The binder covered a surface formed mainly by two helical stretches of the target, a DUF2007 domain-containing protein from an Acidobacteriota bacterium. Alanines, leucines and a valine made up a nonpolar patch there, with glutamates and other polar residues around it. The binder was a helical miniprotein of 91 residues. All structures were computed, and each swap's effect on binding was judged by a model rather than measured.

Target sequence: MQHDTLVPVFTAGDLSANAEAEVLKALLESAGIPAIIRHTPPTFQRPGGVSLLVLSGDQSDAEELIRDAREEAIEAD

Starting binder: SLLEELERMGERLIRKADGPMRNLMREFFRRLRRIVREAEREEGGVSAEELIRRLRRLVREFPEGHERFLRLFLKVLEDVIRKYKRRMAAQ

Predicted starting complex, target first:
Amino acid sequence: MQHDTLVPVFTAGDLSANAEAEVLKALLESAGIPAIIRHTPPTFQRPGGVSLLVLSGDQSDAEELIRDAREEAIEAD
Amino acid sequence: SLLEELERMGERLIRKADGPMRNLMREFFRRLRRIVREAEREEGGVSAEELIRRLRRLVREFPEGHERFLRLFLKVLEDVIRKYKRRMAAQ
């Protein structure tokens, strides 16, 4: 029996981070990969941010999908 | 219709975005709407890939700082377009 944990596949803290996380979550879900978004409020020692999490068994597929989508954004044709 | 399905997905994501990104997504979607309507009026129809090509050209009309995000947003909408056109071809 596989022991699955939640692992981050996207993290960001800039102005577009929430919107990008939601778009990437929708992308993963359309490919059959469940994903959740976790928000981290800022603290005295750490900036806040957003993380997109998947089950560890899906990590490789999720990372590939995200990488391909993000890198296609700038490529010509 | 295709436009109705695109609006449903677009509105859901736009509603979740923060203020400046929400405005960007609304502007992108306004122009997208026009392109889709024009494509639906063409005789013989427009293939999914040709429509997607037109929408990718739209992304390039936006400032460089927004291009990457808009391509990600468009990628979700491309899936909607492909699934819709596949269903229509099967009828």

Each mutant was made from the best design so far, called the parent, and compared with it. Residues below belong to the binder unless marked as the target's.

The first mutant carried tryptophan in place of Phe73 and was predicted to bind worse. Phe73, in helix 4, had rested against the target's Val23. The mutant could not be placed reliably on the target, so its contacts were unknown, but the larger indole ring may not have fitted against the valine.

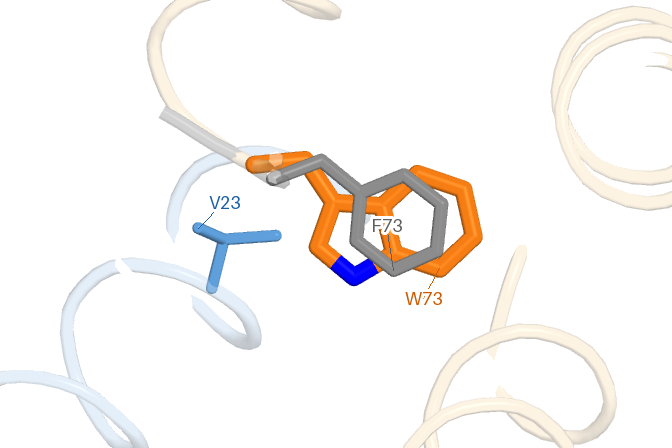
Tryptophan in place of Phe73 beside the target's Val23, with the old side chain in gray, the new one in orange and the target residue in blue. Each close-up shows one of several predicted models, with close polar atoms joined by dashes; the discussion ignores those that don't recur across predictions.

With tryptophan in place of Lys75, predicted affinity decreased sharply. This helix 4 lysine had lain against the target's Leu27 and Ala69 and formed a salt bridge with the target's Glu72. No trustworthy complex emerged for the mutant. Tryptophan had carbon surface to offer but no charge, and its rigid bulk probably suited the site less than a flexible chain did.

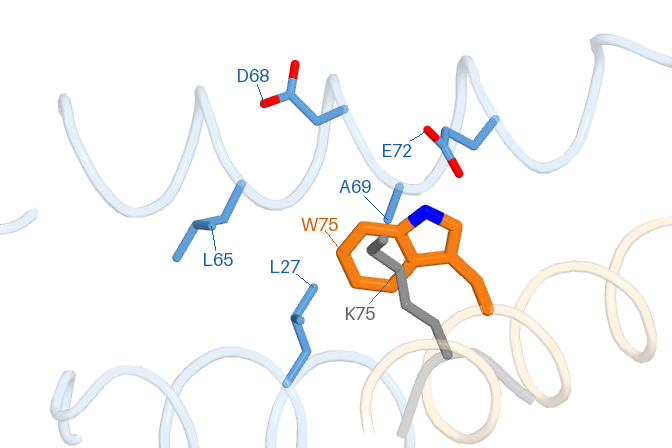
Tryptophan in place of Lys75, with the target's Leu27, Ala69 and Glu72.

Threonine in place of Met21 came out behind in the prediction. From helix 2, the methionine had reached the target's Ser16 and Ala19. The mutant's binding geometry was uncertain, though a short, branched, polar side chain plausibly could not span the same distance.

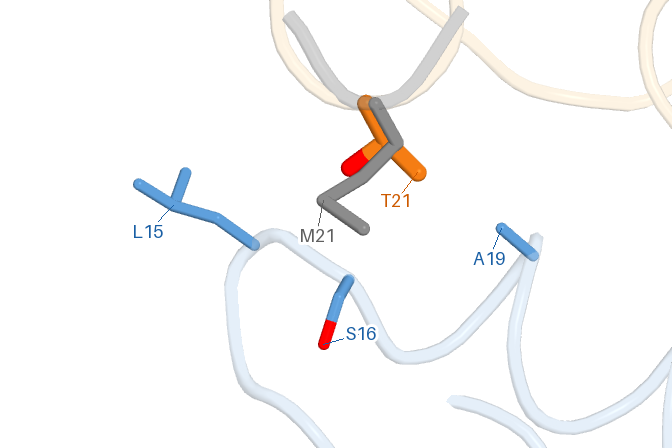
Threonine in place of Met21, near the target's Leu15, Ser16 and Ala19.

Threonine in place of Arg68 left the ranking about the same. The arginine, in helix 4, had leaned on the target's Ala73 and Ile74 while sitting close to the like charge of the target's Arg70. Threonine only grazed the first two, and Ala17 gained contact with the target's Ala19. Relief from repulsion may have offset the lost packing.

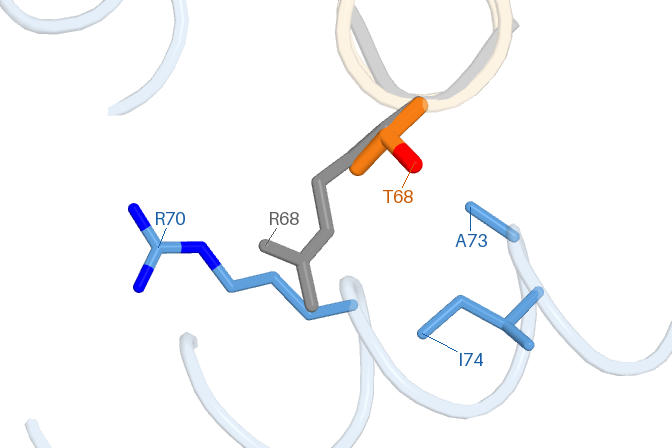
Threonine in place of Arg68, with the target's Arg70, Ala73 and Ile74.

A mutant with phenylalanine in place of Leu72 ranked far worse. This helix 4 leucine had bridged both target stretches, touching Glu20 and Leu24 on one and Ala69 and Arg70 on the other. The model found no dependable arrangement for the mutant, suggesting that the space was too tight for an aromatic ring.

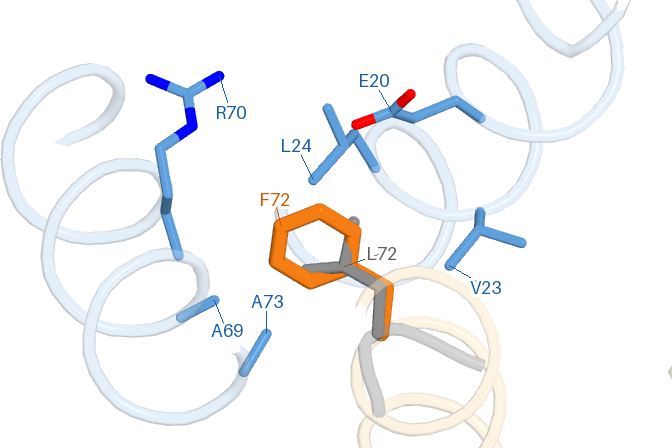
Phenylalanine in place of Leu72, among the target's Glu20, Leu24, Ala69 and Arg70.

The next mutant combined threonine in place of Leu13, tyrosine in place of Met21 and methionine in place of Phe69, and was predicted to bind much worse. In the parent, Leu13 of helix 1 had touched the target's Glu22, Met21 the target's Ser16 and Ala19, and Phe69 of helix 4 the target's Ala19, Glu20 and Val23. The new contacts could not be established. Reshaping so much packing against one target helix probably spoiled the fit, but no single swap could be blamed.

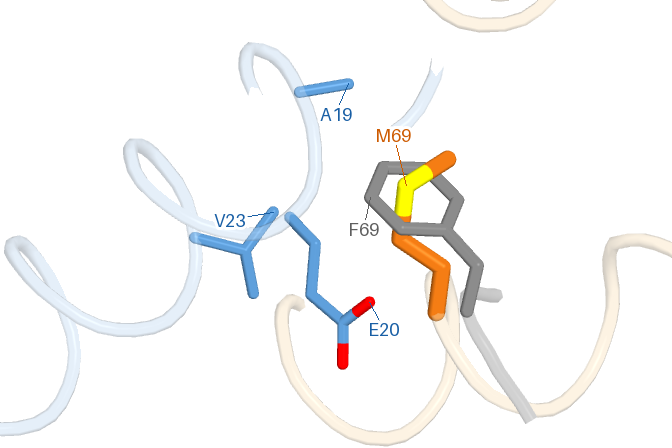
Methionine in place of Phe69, with the target's Ala19, Glu20 and Val23.

Predicted affinity increased with glutamine in place of Glu67. Neither side chain at this helix 4 position kept a lasting contact with the target, so contacts did not explain the gain. One possibility was that removing a negative charge eased repulsion from an acidic target. This mutant became the parent.

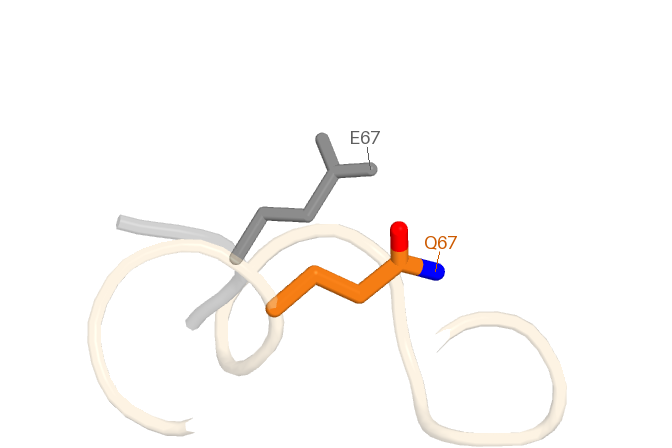
Glutamine in place of Glu67, with no target residue near enough to be drawn.

Glutamine in place of Arg33, serine in place of Arg68 and alanine in place of Asp79 together ranked about level with the new parent. Position 33, in helix 2, did not engage the target either way. In this parent Arg68 had formed a salt bridge with the target's Glu20, though still near the target's Arg70, whereas serine merely brushed the target's Ala73 and Ile74. Hydrogen bonds from Asp79 and Lys83 to the target's Ser30 also vanished. These polar links seemed dispensable, unless the swaps compensated for one another.

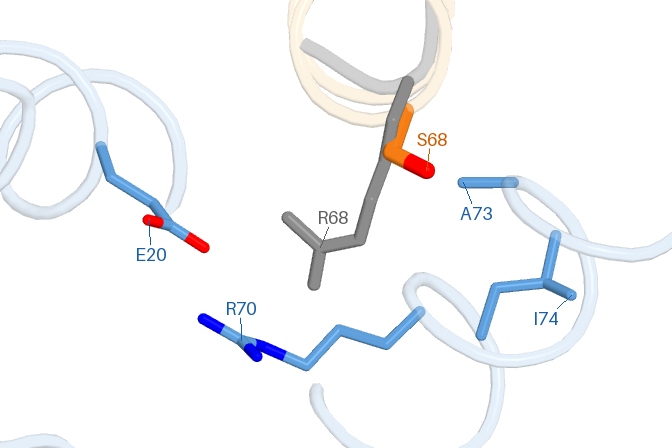
Serine in place of Arg68, with the target's Glu20, Arg70, Ala73 and Ile74.

Phenylalanine in place of Leu72, now tested alongside Gln67, fell far behind in the prediction. Here the leucine had nestled among the target's Glu20, Ala69, Arg70 and Ala73, and the mutant again lacked a reliable placement. The same result in two backgrounds strengthened the inference that shape mattered here, beyond hydrophobicity alone.

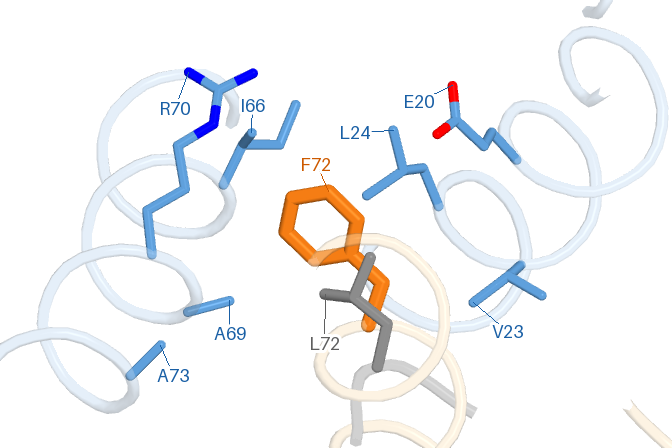
Phenylalanine in place of Leu72, surrounded by target residues including Glu20, Val23, Ala69 and Ala73.

Tryptophan in place of Arg71 made little difference to predicted affinity. The helix 4 arginine had lain along the target's Ala73 and Ala76, hydrogen bonding to the backbone of the former. Tryptophan kept that packing and added the target's Glu72, but lacked the hydrogen bond. Leu72 also lost touch with the target's Ala73, and Lys75 with the target's Leu27, so gains and losses may have cancelled.

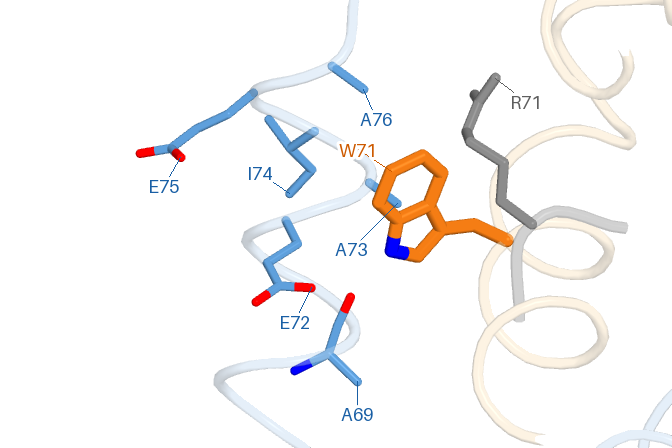
Tryptophan in place of Arg71, alongside the target's Glu72, Ala73 and Ala76.

A mutant bearing lysine in place of Arg60, asparagine in place of Arg71 and glutamine in place of Lys83 ranked worse. Position 60, in helix 3, only skimmed the target's C-terminal end before and after. Asn71 preserved the backbone hydrogen bond and packing at the target's Ala73 but no longer reached the target's Ala76. Gln83 gave up the bond to the target's Ser30 backbone, and Leu13 slipped off the target's Ala26. Reduced packing or the loss of positive charge could have contributed, but the swaps were not separated.

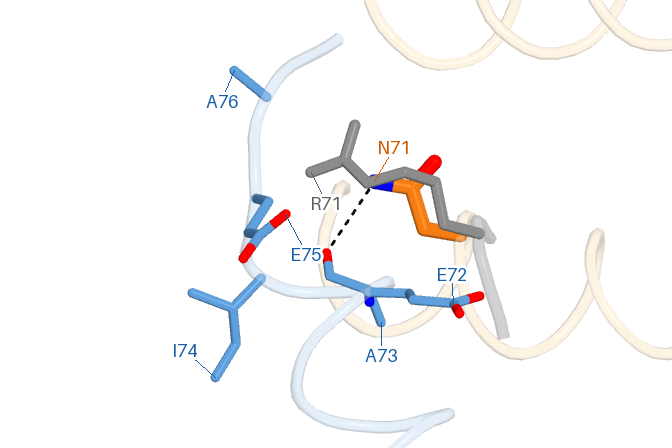
Asparagine in place of Arg71, near the target's Glu72, Ala73 and Ala76.

Combining phenylalanine in place of Asp18, methionine in place of Phe73 and aspartate in place of Lys83 brought a large decrease in predicted affinity. At loop position 18, a hydrogen bond to the target's Asn18 gave way to simple packing. Met73 still met the target's Val23, but Val76 no longer did, and Leu13 lost the target's Ala26. Asp83 dropped the bond to the target's Ser30 and reversed a charge. Looser nonpolar packing and added negative charge were both plausible causes.

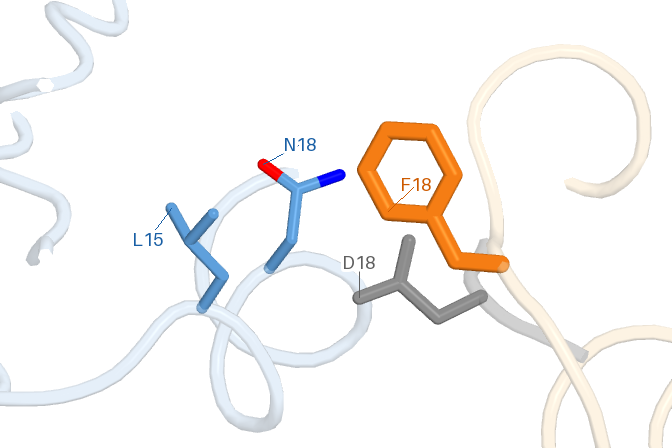
Phenylalanine in place of Asp18, with the target's Leu15 and Asn18.

Isoleucine in place of Ala17 was predicted to bind about as well as the parent. The loop alanine had scarcely reached the target's Ala19, while isoleucine settled against both that residue and the target's Glu22. Leu72 gained the target's Val23 and Leu24, and Phe69 lost the target's Glu20. There appeared to be room for a larger side chain, but the extra contact brought no clear advantage.

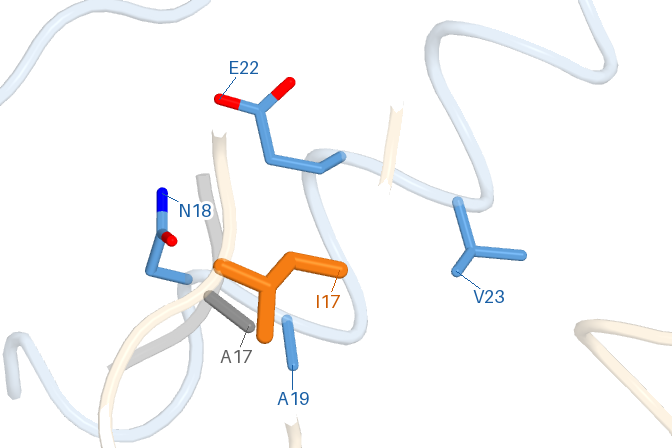
Isoleucine in place of Ala17, beside the target's Ala19 and Glu22.

With glutamine in place of Lys16, isoleucine in place of Phe69 and alanine in place of Val76, the design came out far behind in the prediction. Lys16, in helix 1, had rested on the target's Glu22. Phe69 and Val76 had together covered the target's Ala19, Glu20, Val23, Ala26 and Leu27. The mutant's position on the target was unresolved. Shrinking two nonpolar side chains may have left gaps over this patch, although the lysine swap could also have mattered.

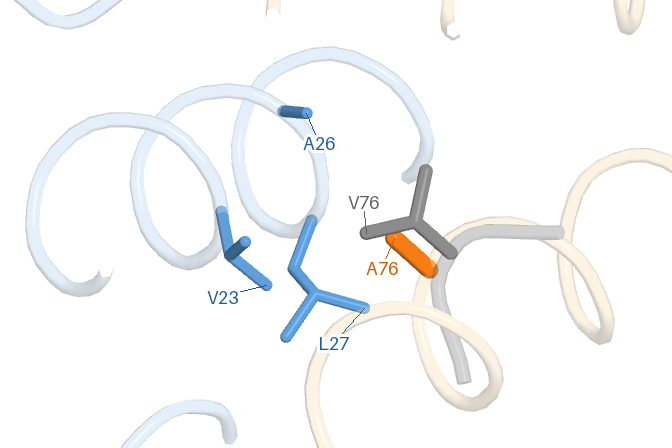
Alanine in place of Val76, facing the target's Val23, Ala26 and Leu27.

Another mutant had isoleucine in place of Lys16, glutamine in place of Asp18 and glycine in place of Asp79, and it ranked much worse. The original residues had contacted the target's Glu22, Asn18 and Ser30, respectively, the aspartates through hydrogen bonds. No credible complex was available to show what replaced them. Glycine tends to destabilize helices and might have weakened helix 4, but its effect was not isolated.

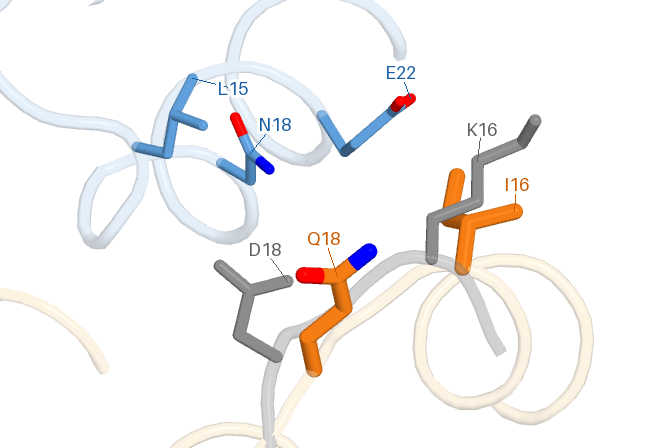
Isoleucine in place of Lys16 and glutamine in place of Asp18, with the target's Leu15, Asn18 and Glu22.

The ranking held roughly steady with glutamate in place of Asp18. The longer side chain lost the hydrogen bond to the target's Asn18 and found no stable partner, while Arg68 picked up contact with the target's Ile74. That hydrogen bond therefore seemed unnecessary, at least when the charge was kept.

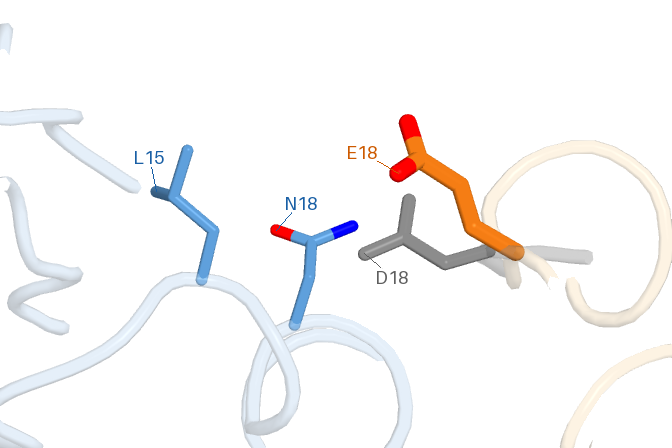
Glutamate in place of Asp18, near the target's Leu15 and Asn18.

Alanine in place of Asp79, this time alone, left predicted affinity essentially unchanged. The hydrogen bond to the target's Ser30 dwindled to a glancing touch, and Lys75 lost contact with the target's Leu27. A bond at the rim competes with water, which may explain why helix-friendly alanine served as well.

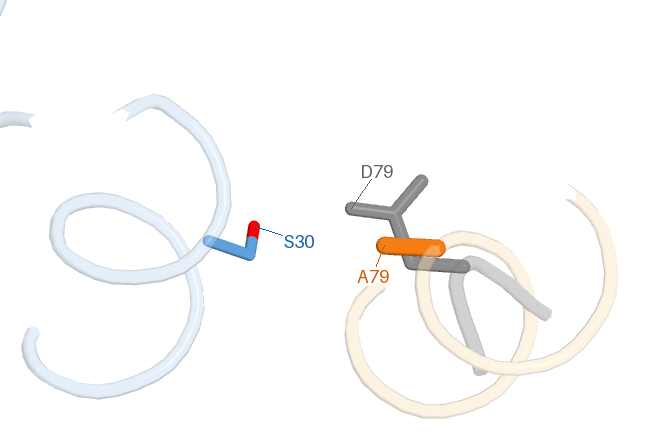
Alanine in place of Asp79, beside the target's Ser30.

A mutant joining glutamate in place of Met9, valine in place of Arg68 and tryptophan in place of Arg71 was predicted to bind far better, and all three swaps were kept. Position 9, in helix 1, made only faint contact with the target's Ala26 before and after. Val68 stayed against the target's Ala73, shedding both the salt bridge to the target's Glu20 and the like charge near the target's Arg70. Trp71 lay across the target's Glu72, Ala73 and Ala76, and its hydrogen bond went to that glutamate, where the arginine's had gone to the target's Ala73 backbone.

Elsewhere, Arg60 gained a hydrogen bond to the target's Ala76 backbone, Leu72 traded the target's Glu20 and Ala73 for its Leu27, and Leu13 lost the target's Ala26. Trp71 alone had made little difference, as had threonine at position 68 in the starting design. Valine and tryptophan may have worked together as a nonpolar surface around the target's Ala73, but neither Val68 nor Glu9 was tested singly, so the credit could not be assigned.

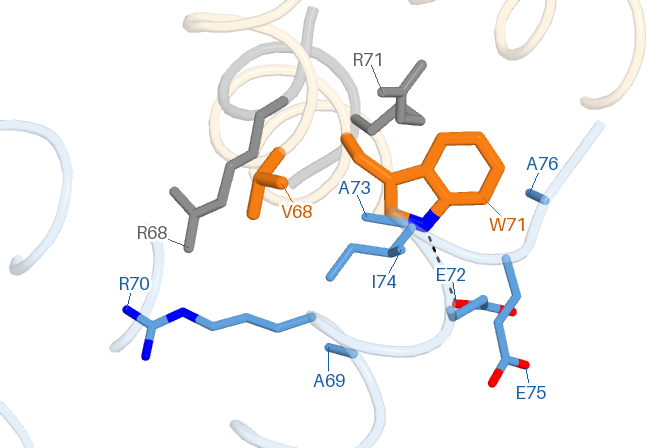
Tryptophan in place of Arg71 and valine in place of Arg68, with the target's Arg70, Glu72, Ala73 and Ala76.

That mutant was the best design overall. It carried Glu9, Gln67, Val68 and Trp71, ranked far better than the starting binder, and had a confidently predicted interface.

Final binder: SLLEELEREGERLIRKADGPMRNLMREFFRRLRRIVREAEREEGGVSAEELIRRLRRLVREFPEGHQVFLWLFLKVLEDVIRKYKRRMAAQ

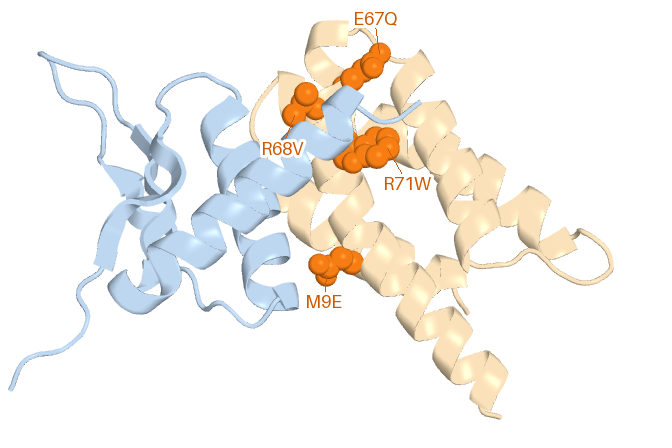
The whole final complex, with the target in pale blue, the binder in pale orange and the side chains that differ from the start as orange spheres.

Overall, the predictions favored a binder that laid closely fitted nonpolar side chains from helix 4 over the target's Ala19, Val23, Ala26, Leu27 and Ala69. Phe69, Leu72, Phe73 and Val76 filled that role, although the evidence for Phe69 and Val76 came only from contacts and combined swaps. Beside them, the preferred residues were a long methionine at position 21, reaching the target's Ser16 and Ala19, and a lysine at position 75, paired with the target's Glu72. The best design also covered the target's Ala73 with Val68 and Trp71, while Arg56 formed a salt bridge with the target's Glu72 and Arg60 bonded to the nearby target backbone. Neutral glutamine was favored over glutamate at position 67.

The swaps to avoid, by these predictions, were bulkier aromatics at positions 72, 73 and 75, a short polar residue at position 21, and several simultaneous changes to the packing around the target's Val23. The hydrogen bonds to the target's Asn18 and Ser30 could each be lost at little predicted cost, and position 17 tolerated isoleucine, so the rim appeared to allow more freedom than the nonpolar center.